# Nanobody substitutions against an actinomycete OmdA domain protein

The target is an OmdA domain containing protein from Actinomycetes.

Target sequence: MLSGVEVLVADRAGWRGWLAQHHATEPAAWVILTKKGGTVTALSYEDAVLEALCFGWIDGQGRGRDAETTFIRFTPRGPKSKWSMSNVRRVALLEDEGLMTDAGRAVIEAAQADGRWDAAIAAD

Starting nanobody: QVQLQESGGGLVQAGGSLRLSCAASGSISSKAFMGWYRQAPGKQREFVAISLIRHTYYAGSVKGRFTISRDNAKNTVYLQMNSLEPEDTAVYYCNVNQDDRSYWGQGTQVTVSA

Backbone model:
Amino acid sequence: MLSGVEVLVADRAGWRGWLAQHHATEPAAWVILTKKGGTVTALSYEDAVLEALCFGWIDGQGRGRDAETTFIRFTPRGPKSKWSMSNVRRVALLEDEGLMTDAGRAVIEAAQADGRWDAAIAAD
Amino acid sequence: QVQLQESGGGLVQAGGSLRLSCAASGSISSKAFMGWYRQAPGKQREFVAISLIRHTYYAGSVKGRFTISRDNAKNTVYLQMNSLEPEDTAVYYCNVNQDDRSYWGQGTQVTVSA
Repeated sequence: MLSGVEVLVADRAGWRGWLAQHHATEPAAWVILTKKGGTVTALSYEDAVLEALCFGWIDGQGRGRDAETTFIRFTPRGPKSKWSMSNVRRVALLEDEGLMTDAGRAVIEAAQADGRWDAAIAAD
Repeated sequence: QVQLQESGGGLVQAGGSLRLSCAASGSISSKAFMGWYRQAPGKQREFVAISLIRHTYYAGSVKGRFTISRDNAKNTVYLQMNSLEPEDTAVYYCNVNQDDRSYWGQGTQVTVSA
């Protein structure tokens, strides 16, 4: 079974707050998101991905939770995780908004140093 | 909807320069991403230059010779191409990406003769 604490937050700011406090020490989080039409949380999948990028985390496996909710597992990016042009673009927007953190920049710098960043751009 | 119109292509001798322009119209965000790609005969389309909000990126083969720039007031992206080589011969395409959608121009031919 994949590890990770369960995380239910009200919205994007709640998820960012959790990441700010826990991103360096927790190995994983099972984030609770609302299925289409539900109202359990205002945190969207896209906003969860954006905040994860800010702290050097990445989305992974999803699984069902109940009739109204699903889990998406978020973890720190590993040194071999691949980058996409979509995530390169997201990073550009996050930097422009002043949301990127030093933790997120460190994993980006690693990807730039070993060619994964340029590969994401070239594959577009 | 976004419409793209490229201009500035043509025939030039090796060592010469050209400046490509791409005017974008329609519903364009000031934070839209704009760039240039090219496709030589018999080859796959390749990235040339991309203007992200704070950063620009260039293909290794053009770095130092080509410069991308953007005029946000005109929604226009430029590619200044200096020290052109015959290997730069291709159809050059303008690209705009916003809201996770890519829009492409019709292309402009650049031909570099020896």

All structures and outcomes here come from computation, and none is an experimental measurement.

## Candidate 1

The binder changes arginine 54 to leucine, tyrosine 57 to tryptophan, asparagine 97 to leucine and serine 102 to asparagine. Originally, Tyr57 touches target Trp117 and Ile121, and Asn97 meets target Arg89. The combination is predicted to be very damaging. No reliable binding mode emerges to explain why, and the starting nanobody remains the parent sequence.

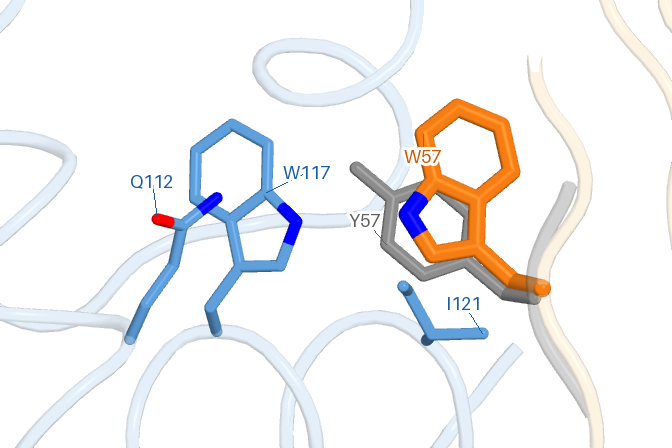
Tyrosine 57 to tryptophan near target Trp117 and Ile121, with the old side chain gray, the new one orange and target residues blue. Throughout, dashed lines are the polar contacts of just the one model drawn; only those that persist from model to model count as bonds in the text.

## Candidate 2

The substitutions are isoleucine 28 to valine, lysine 31 to isoleucine, alanine 32 to serine and leucine 52 to isoleucine. Lys31 forms a salt bridge with target Asp96, and Leu52 contacts target Ala92. A much weaker binder is expected, and it cannot be placed reliably. This early interface may depend on the salt bridge.

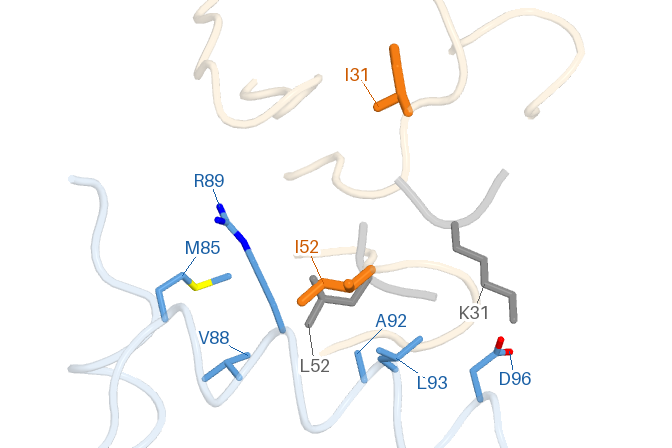
Leucine 52 to isoleucine and lysine 31 to isoleucine, near target Ala92 and Asp96.

## Candidate 3

This candidate changes alanine 32 to aspartate, isoleucine 53 to leucine, histidine 55 to isoleucine and tyrosine 57 to tryptophan. Ile53 touches target Leu93 and Asp96, Tyr57 hydrogen-bonds to target Trp117, and the other two lack steady contacts. The set is predicted to be highly advantageous and becomes the parent sequence.

The binder shifts, setting Trp57 against target Val88, Val91, Ala92 and Trp117, and Ile55 against target Ala92 and Glu95. Leu53 stays beside target Asp96, binder Phe33 gains target Met85 and Val88, and binder Lys31 loses its salt bridge. Broader hydrophobic burial probably helps, although Trp57 is not enough in candidate 1.

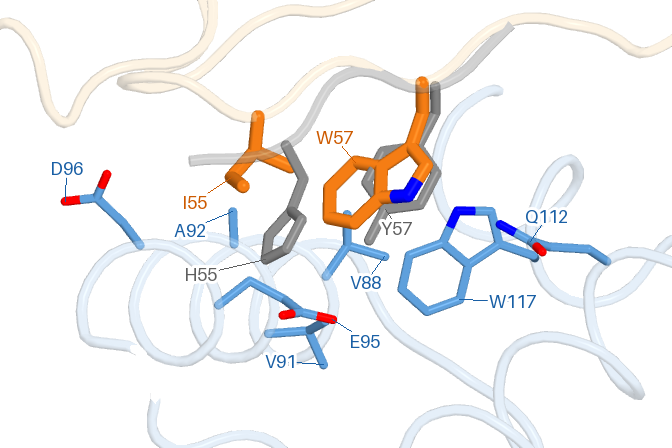
Tyrosine 57 to tryptophan and histidine 55 to isoleucine, near target Val88, Ala92, Glu95 and Trp117.

## Candidate 4

Leucine 52 to phenylalanine accompanies tryptophan 57 to phenylalanine and aspartate 100 to tyrosine. Leu52 touches target Ala92 and Leu93, Trp57 covers its hydrophobic patch, and Asp100 hydrogen-bonds to target Ser86. Predicted binding is far weaker, with no dependable complex. Phenylalanine may be too bulky at 52 or too small at 57.

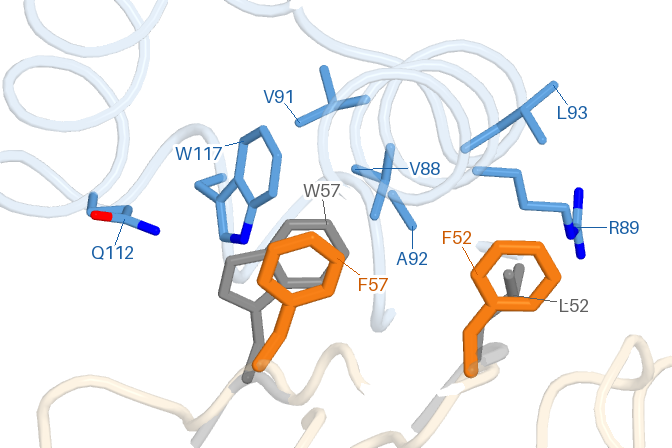
Tryptophan 57 to phenylalanine and leucine 52 to phenylalanine, near target Ala92 and Trp117.

## Candidate 5

The substitutions are phenylalanine 33 to tryptophan, arginine 54 to glutamate and asparagine 97 to histidine. Phe33 and Asn97 both contact target Met85 and Arg89, while Arg54 forms a salt bridge with target Asp96. The changes are predicted to be severely damaging. The geometry is uncertain, but Glu54 could repel that aspartate.

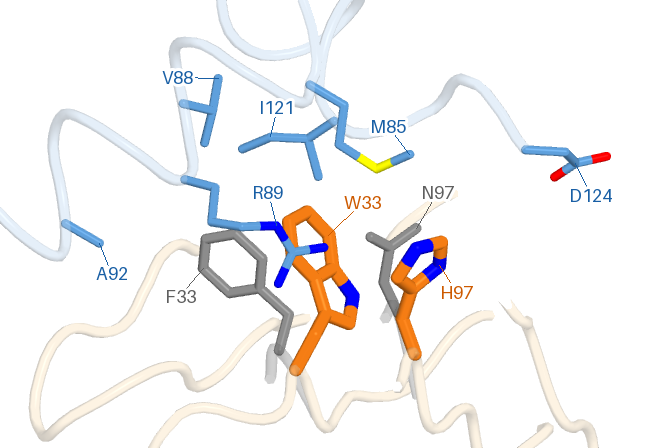
Phenylalanine 33 to tryptophan and asparagine 97 to histidine, near target Met85 and Arg89.

## Candidate 6

Phenylalanine 33 to leucine joins leucine 52 to glycine and serine 102 to tyrosine. Phe33 and Leu52 share target Ala92, and Ser102 grazes target Asp124. This is expected to be a much weaker binder, with no convincing placement. Shrinking two hydrophobic side chains plausibly removes needed packing.

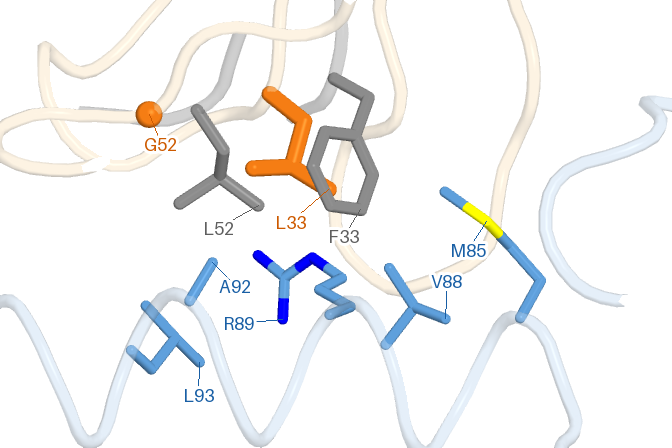
Phenylalanine 33 to leucine and leucine 52 to glycine, near target Val88 and Ala92.

## Candidate 7

This candidate changes lysine 31 to glutamate, tryptophan 57 to serine, asparagine 97 to serine and aspartate 99 to glutamate. Lys31 touches target Leu93, and Trp57 lies against target Val88 and Trp117. Modelled binding falls sharply, leaving the complex unresolved. Serine probably cannot cover the surface that tryptophan buries.

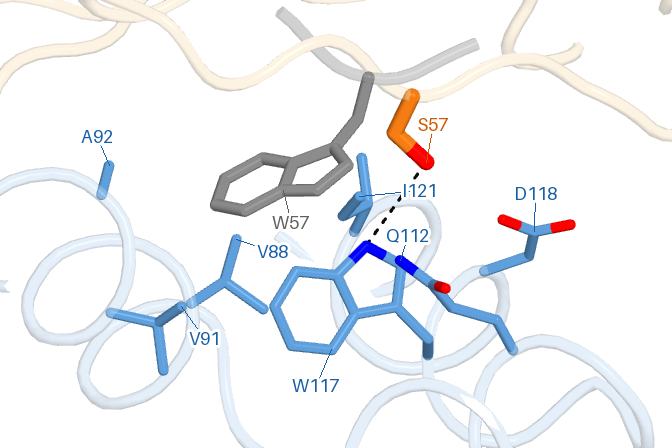
Tryptophan 57 to serine, near target Val88, Val91 and Trp117.

## Candidate 8

Leucine 52 to tryptophan, arginine 54 to histidine and aspartate 100 to methionine replace partners of target Ala92, Asp96 and Ser86, respectively. Together they are predicted to be very damaging. Without a trustworthy structure, crowding at 52 and lost polar bonds are only possible explanations.

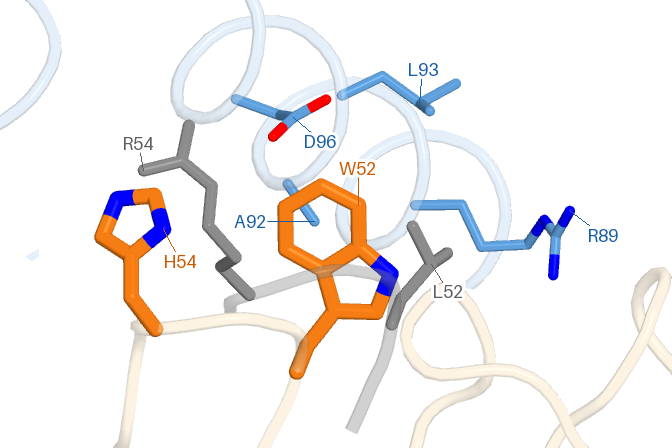
Leucine 52 to tryptophan and arginine 54 to histidine, near target Ala92 and Asp96.

## Candidate 9

The substitutions are phenylalanine 33 to serine, isoleucine 50 to tyrosine and leucine 52 to glutamine. Ile50 contacts target Ile121, and the other two meet the target helix around Ala92. A far weaker binder is expected, with no settled orientation. Polar replacements likely suit these nonpolar surfaces poorly.

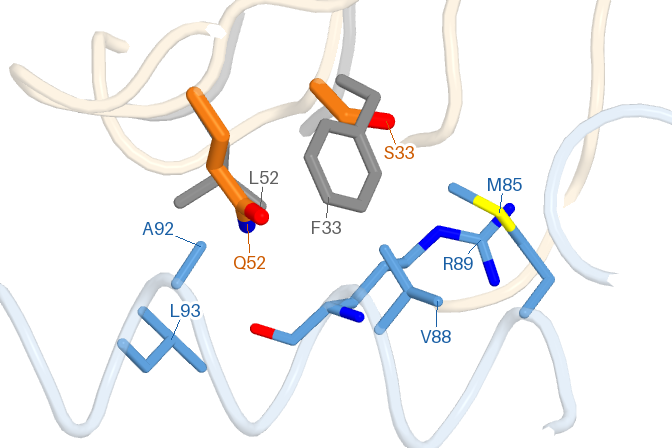
Leucine 52 to glutamine and phenylalanine 33 to serine, near target Val88 and Ala92.

## Candidate 10

This candidate combines leucine 52 to isoleucine, isoleucine 55 to histidine, tryptophan 57 to tyrosine and aspartate 100 to tyrosine. The first three parent residues touch target Ala92, and Asp100 bonds to target Ser86. The set is predicted to be damaging.

His55 gains a hydrogen bond to the target Ala92 backbone, but Tyr57 trades target Val91 and Ala92 for Ile121. Ile52 moves to target Arg89, and Tyr100 has no steady partner. Thinner packing around the alanine may explain the loss.

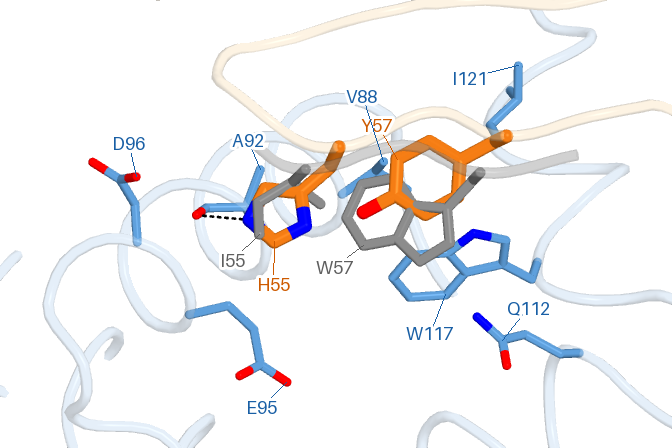
Tryptophan 57 to tyrosine and isoleucine 55 to histidine, near target Ala92, Trp117 and Ile121.

## Candidate 11

Leucine 52 to asparagine, leucine 53 to isoleucine and arginine 54 to isoleucine alter a CDR2 stretch touching target Ala92, Leu93 and Asp96. Binding is expected to be much weaker, and no clear complex emerges. Losing the salt bridge and making position 52 polar could both contribute.

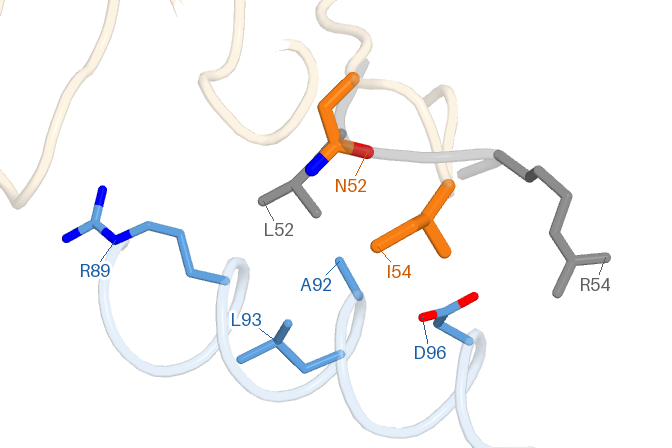
Arginine 54 to isoleucine and leucine 52 to asparagine, near target Ala92 and Asp96.

## Candidate 12

The substitutions are lysine 31 to arginine, leucine 52 to aspartate and leucine 53 to tyrosine. Lys31 and Leu52 contact target Leu93, and Leu53 meets target Asp96. The predicted effect is severely damaging. Placement is uncertain, but burying a charge at 52 would probably be costly.

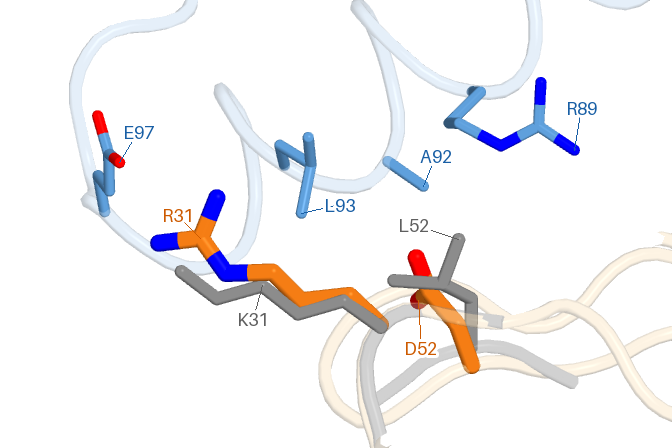
Lysine 31 to arginine and leucine 52 to aspartate, near target Ala92 and Leu93.

## Candidate 13

This candidate changes isoleucine 50 to methionine, arginine 54 to glutamine, aspartate 100 to glycine and serine 102 to alanine. Their respective target partners are Ile121, Asp96, Ser86 and, marginally, Asp124. It is expected to be a far weaker binder and lacks a reliable fit, perhaps because two charged, hydrogen-bonding side chains disappear.

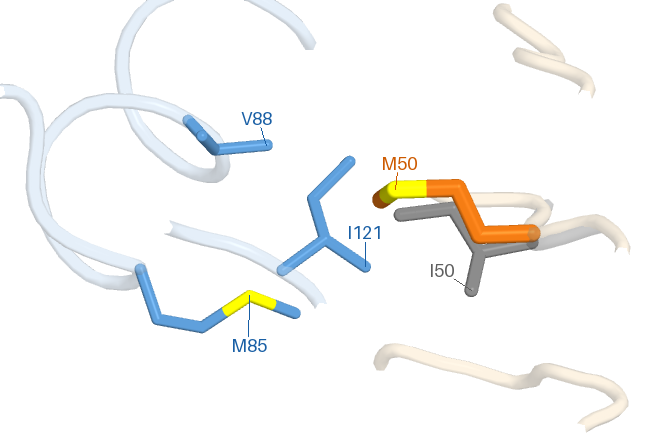
Isoleucine 50 to methionine, near target Met85, Val88 and Ile121.

## Candidate 14

In CDR3, asparagine 97 to phenylalanine joins glutamine 98 to methionine and arginine 101 to lysine. Asn97 touches target Met85 and hydrogen-bonds to target Arg89, while the others make little or no contact. The substitutions are predicted to be tolerated, with essentially no change, and are not carried forward. Phe97 keeps the methionine contact without the hydrogen bonds, suggesting that those bonds are dispensable.

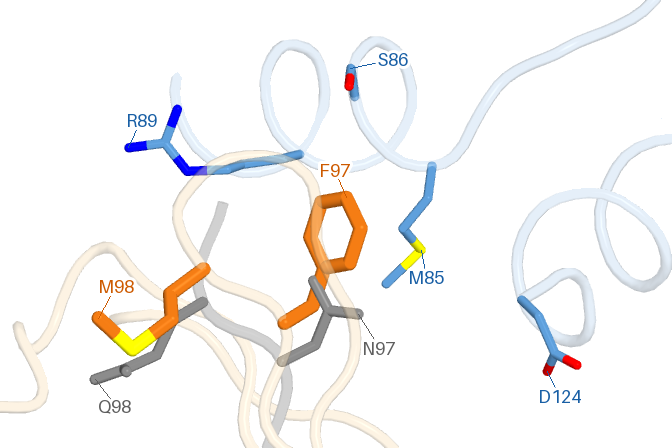
Asparagine 97 to phenylalanine and glutamine 98 to methionine, near target Met85 and Arg89.

## Candidate 15

The substitutions are phenylalanine 33 to glutamine, leucine 52 to isoleucine, aspartate 99 to glutamate and aspartate 100 to tyrosine. Phe33 spans target Met85, Val88, Arg89 and Ala92, and Asp100 bonds to target Ser86. A weaker binder is expected. Gln33 only hydrogen-bonds to target Arg89, Ile52 touches target Arg89 and Ala92, and Glu99 and Tyr100 lack steady partners. The new bond probably cannot repay the lost contacts.

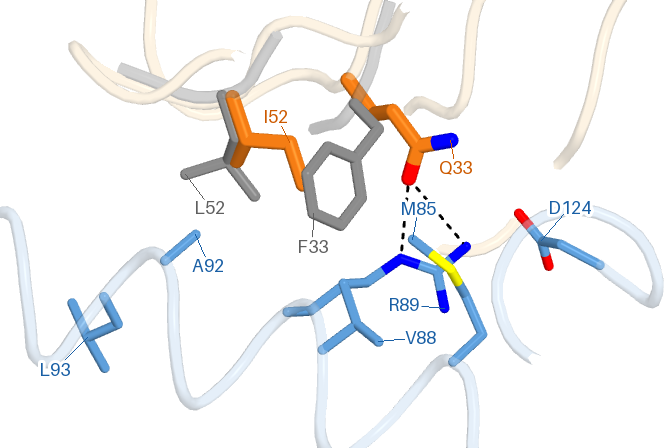
Phenylalanine 33 to glutamine and leucine 52 to isoleucine, near target Arg89 and Ala92.

## Candidate 16

Phenylalanine 33 to tyrosine, leucine 52 to tryptophan and aspartate 100 to asparagine replace two partners of target Ala92 and one of target Ser86. The trio is predicted to be very damaging. No credible arrangement is found, possibly because the larger side chains crowd the target helix.

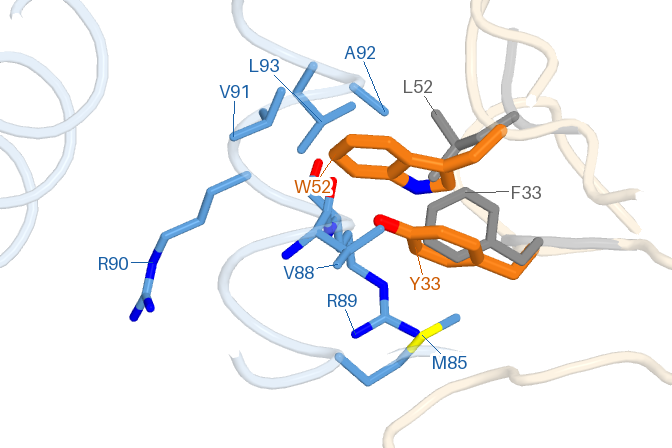
Phenylalanine 33 to tyrosine and leucine 52 to tryptophan, near target Arg89 and Ala92.

## Candidate 17

This candidate changes lysine 31 to isoleucine, leucine 52 to isoleucine and serine 102 to asparagine. Lys31 touches target Leu93, Leu52 meets target Ala92 and Leu93, and Ser102 brushes target Asp124. It is expected to be a stronger binder and becomes the parent sequence.

Ile52 contacts target Arg89 and Ala92, Ile31 has no steady partner, and Asn102 stays marginal. Binder Phe47, Leu53 and Gly60 gain target Ala122, Leu93 and Asp118, respectively, while binder Phe33 and Asn97 lose some packing. Candidate 15 shows the same gains, so Ile52 may cause this adjustment, though its benefit is never isolated.

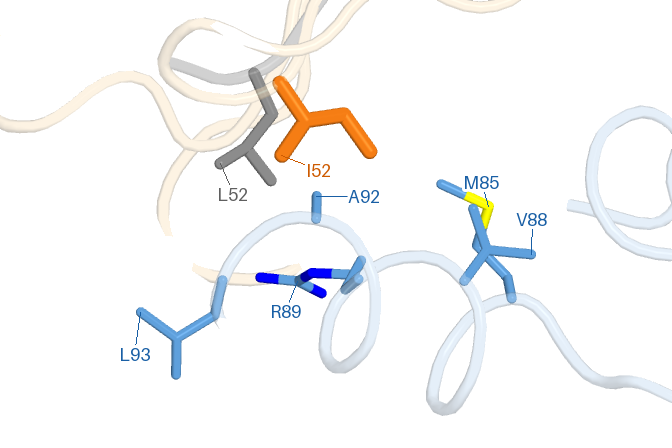
Leucine 52 to isoleucine, near target Arg89, Ala92 and Leu93.

## What the predictions favor

The best design overall is candidate 17, which retains the substitutions of candidate 3 and is expected to be a far stronger binder than the start.

Final sequence: QVQLQESGGGLVQAGGSLRLSCAASGSISSIDFMGWYRQAPGKQREFVAISILRITWYAGSVKGRFTISRDNAKNTVYLQMNSLEPEDTAVYYCNVNQDDRNYWGQGTQVTVSA

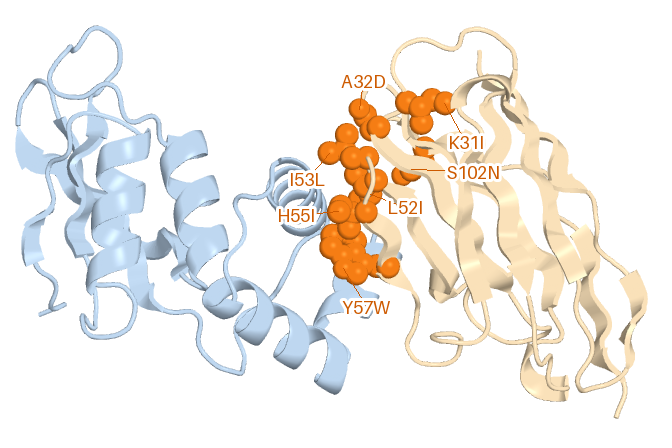
The final complex, with the target pale blue, the binder pale orange and side chains that differ from the start as orange spheres.

The predictions favor hydrophobic coverage of the target helix from Met85 to Leu93. On the binder, this means phenylalanine at 33, leucine or isoleucine at 52, aliphatic residues at 53 and 55, and tryptophan at 57, which also reaches target Trp117. Binder Phe47 and Ile50 cover target Ile121. Complementary charges complete the final model: binder Arg54 pairs with target Asp96, and binder Asp32 and Asp100 with target Arg89.

Because substitutions always come in groups, the cautions are inferences. The predictions disfavor aromatic, polar or glycine residues at binder position 52, smaller residues at 57, and replacement of binder Phe33, Arg54 or Asp100.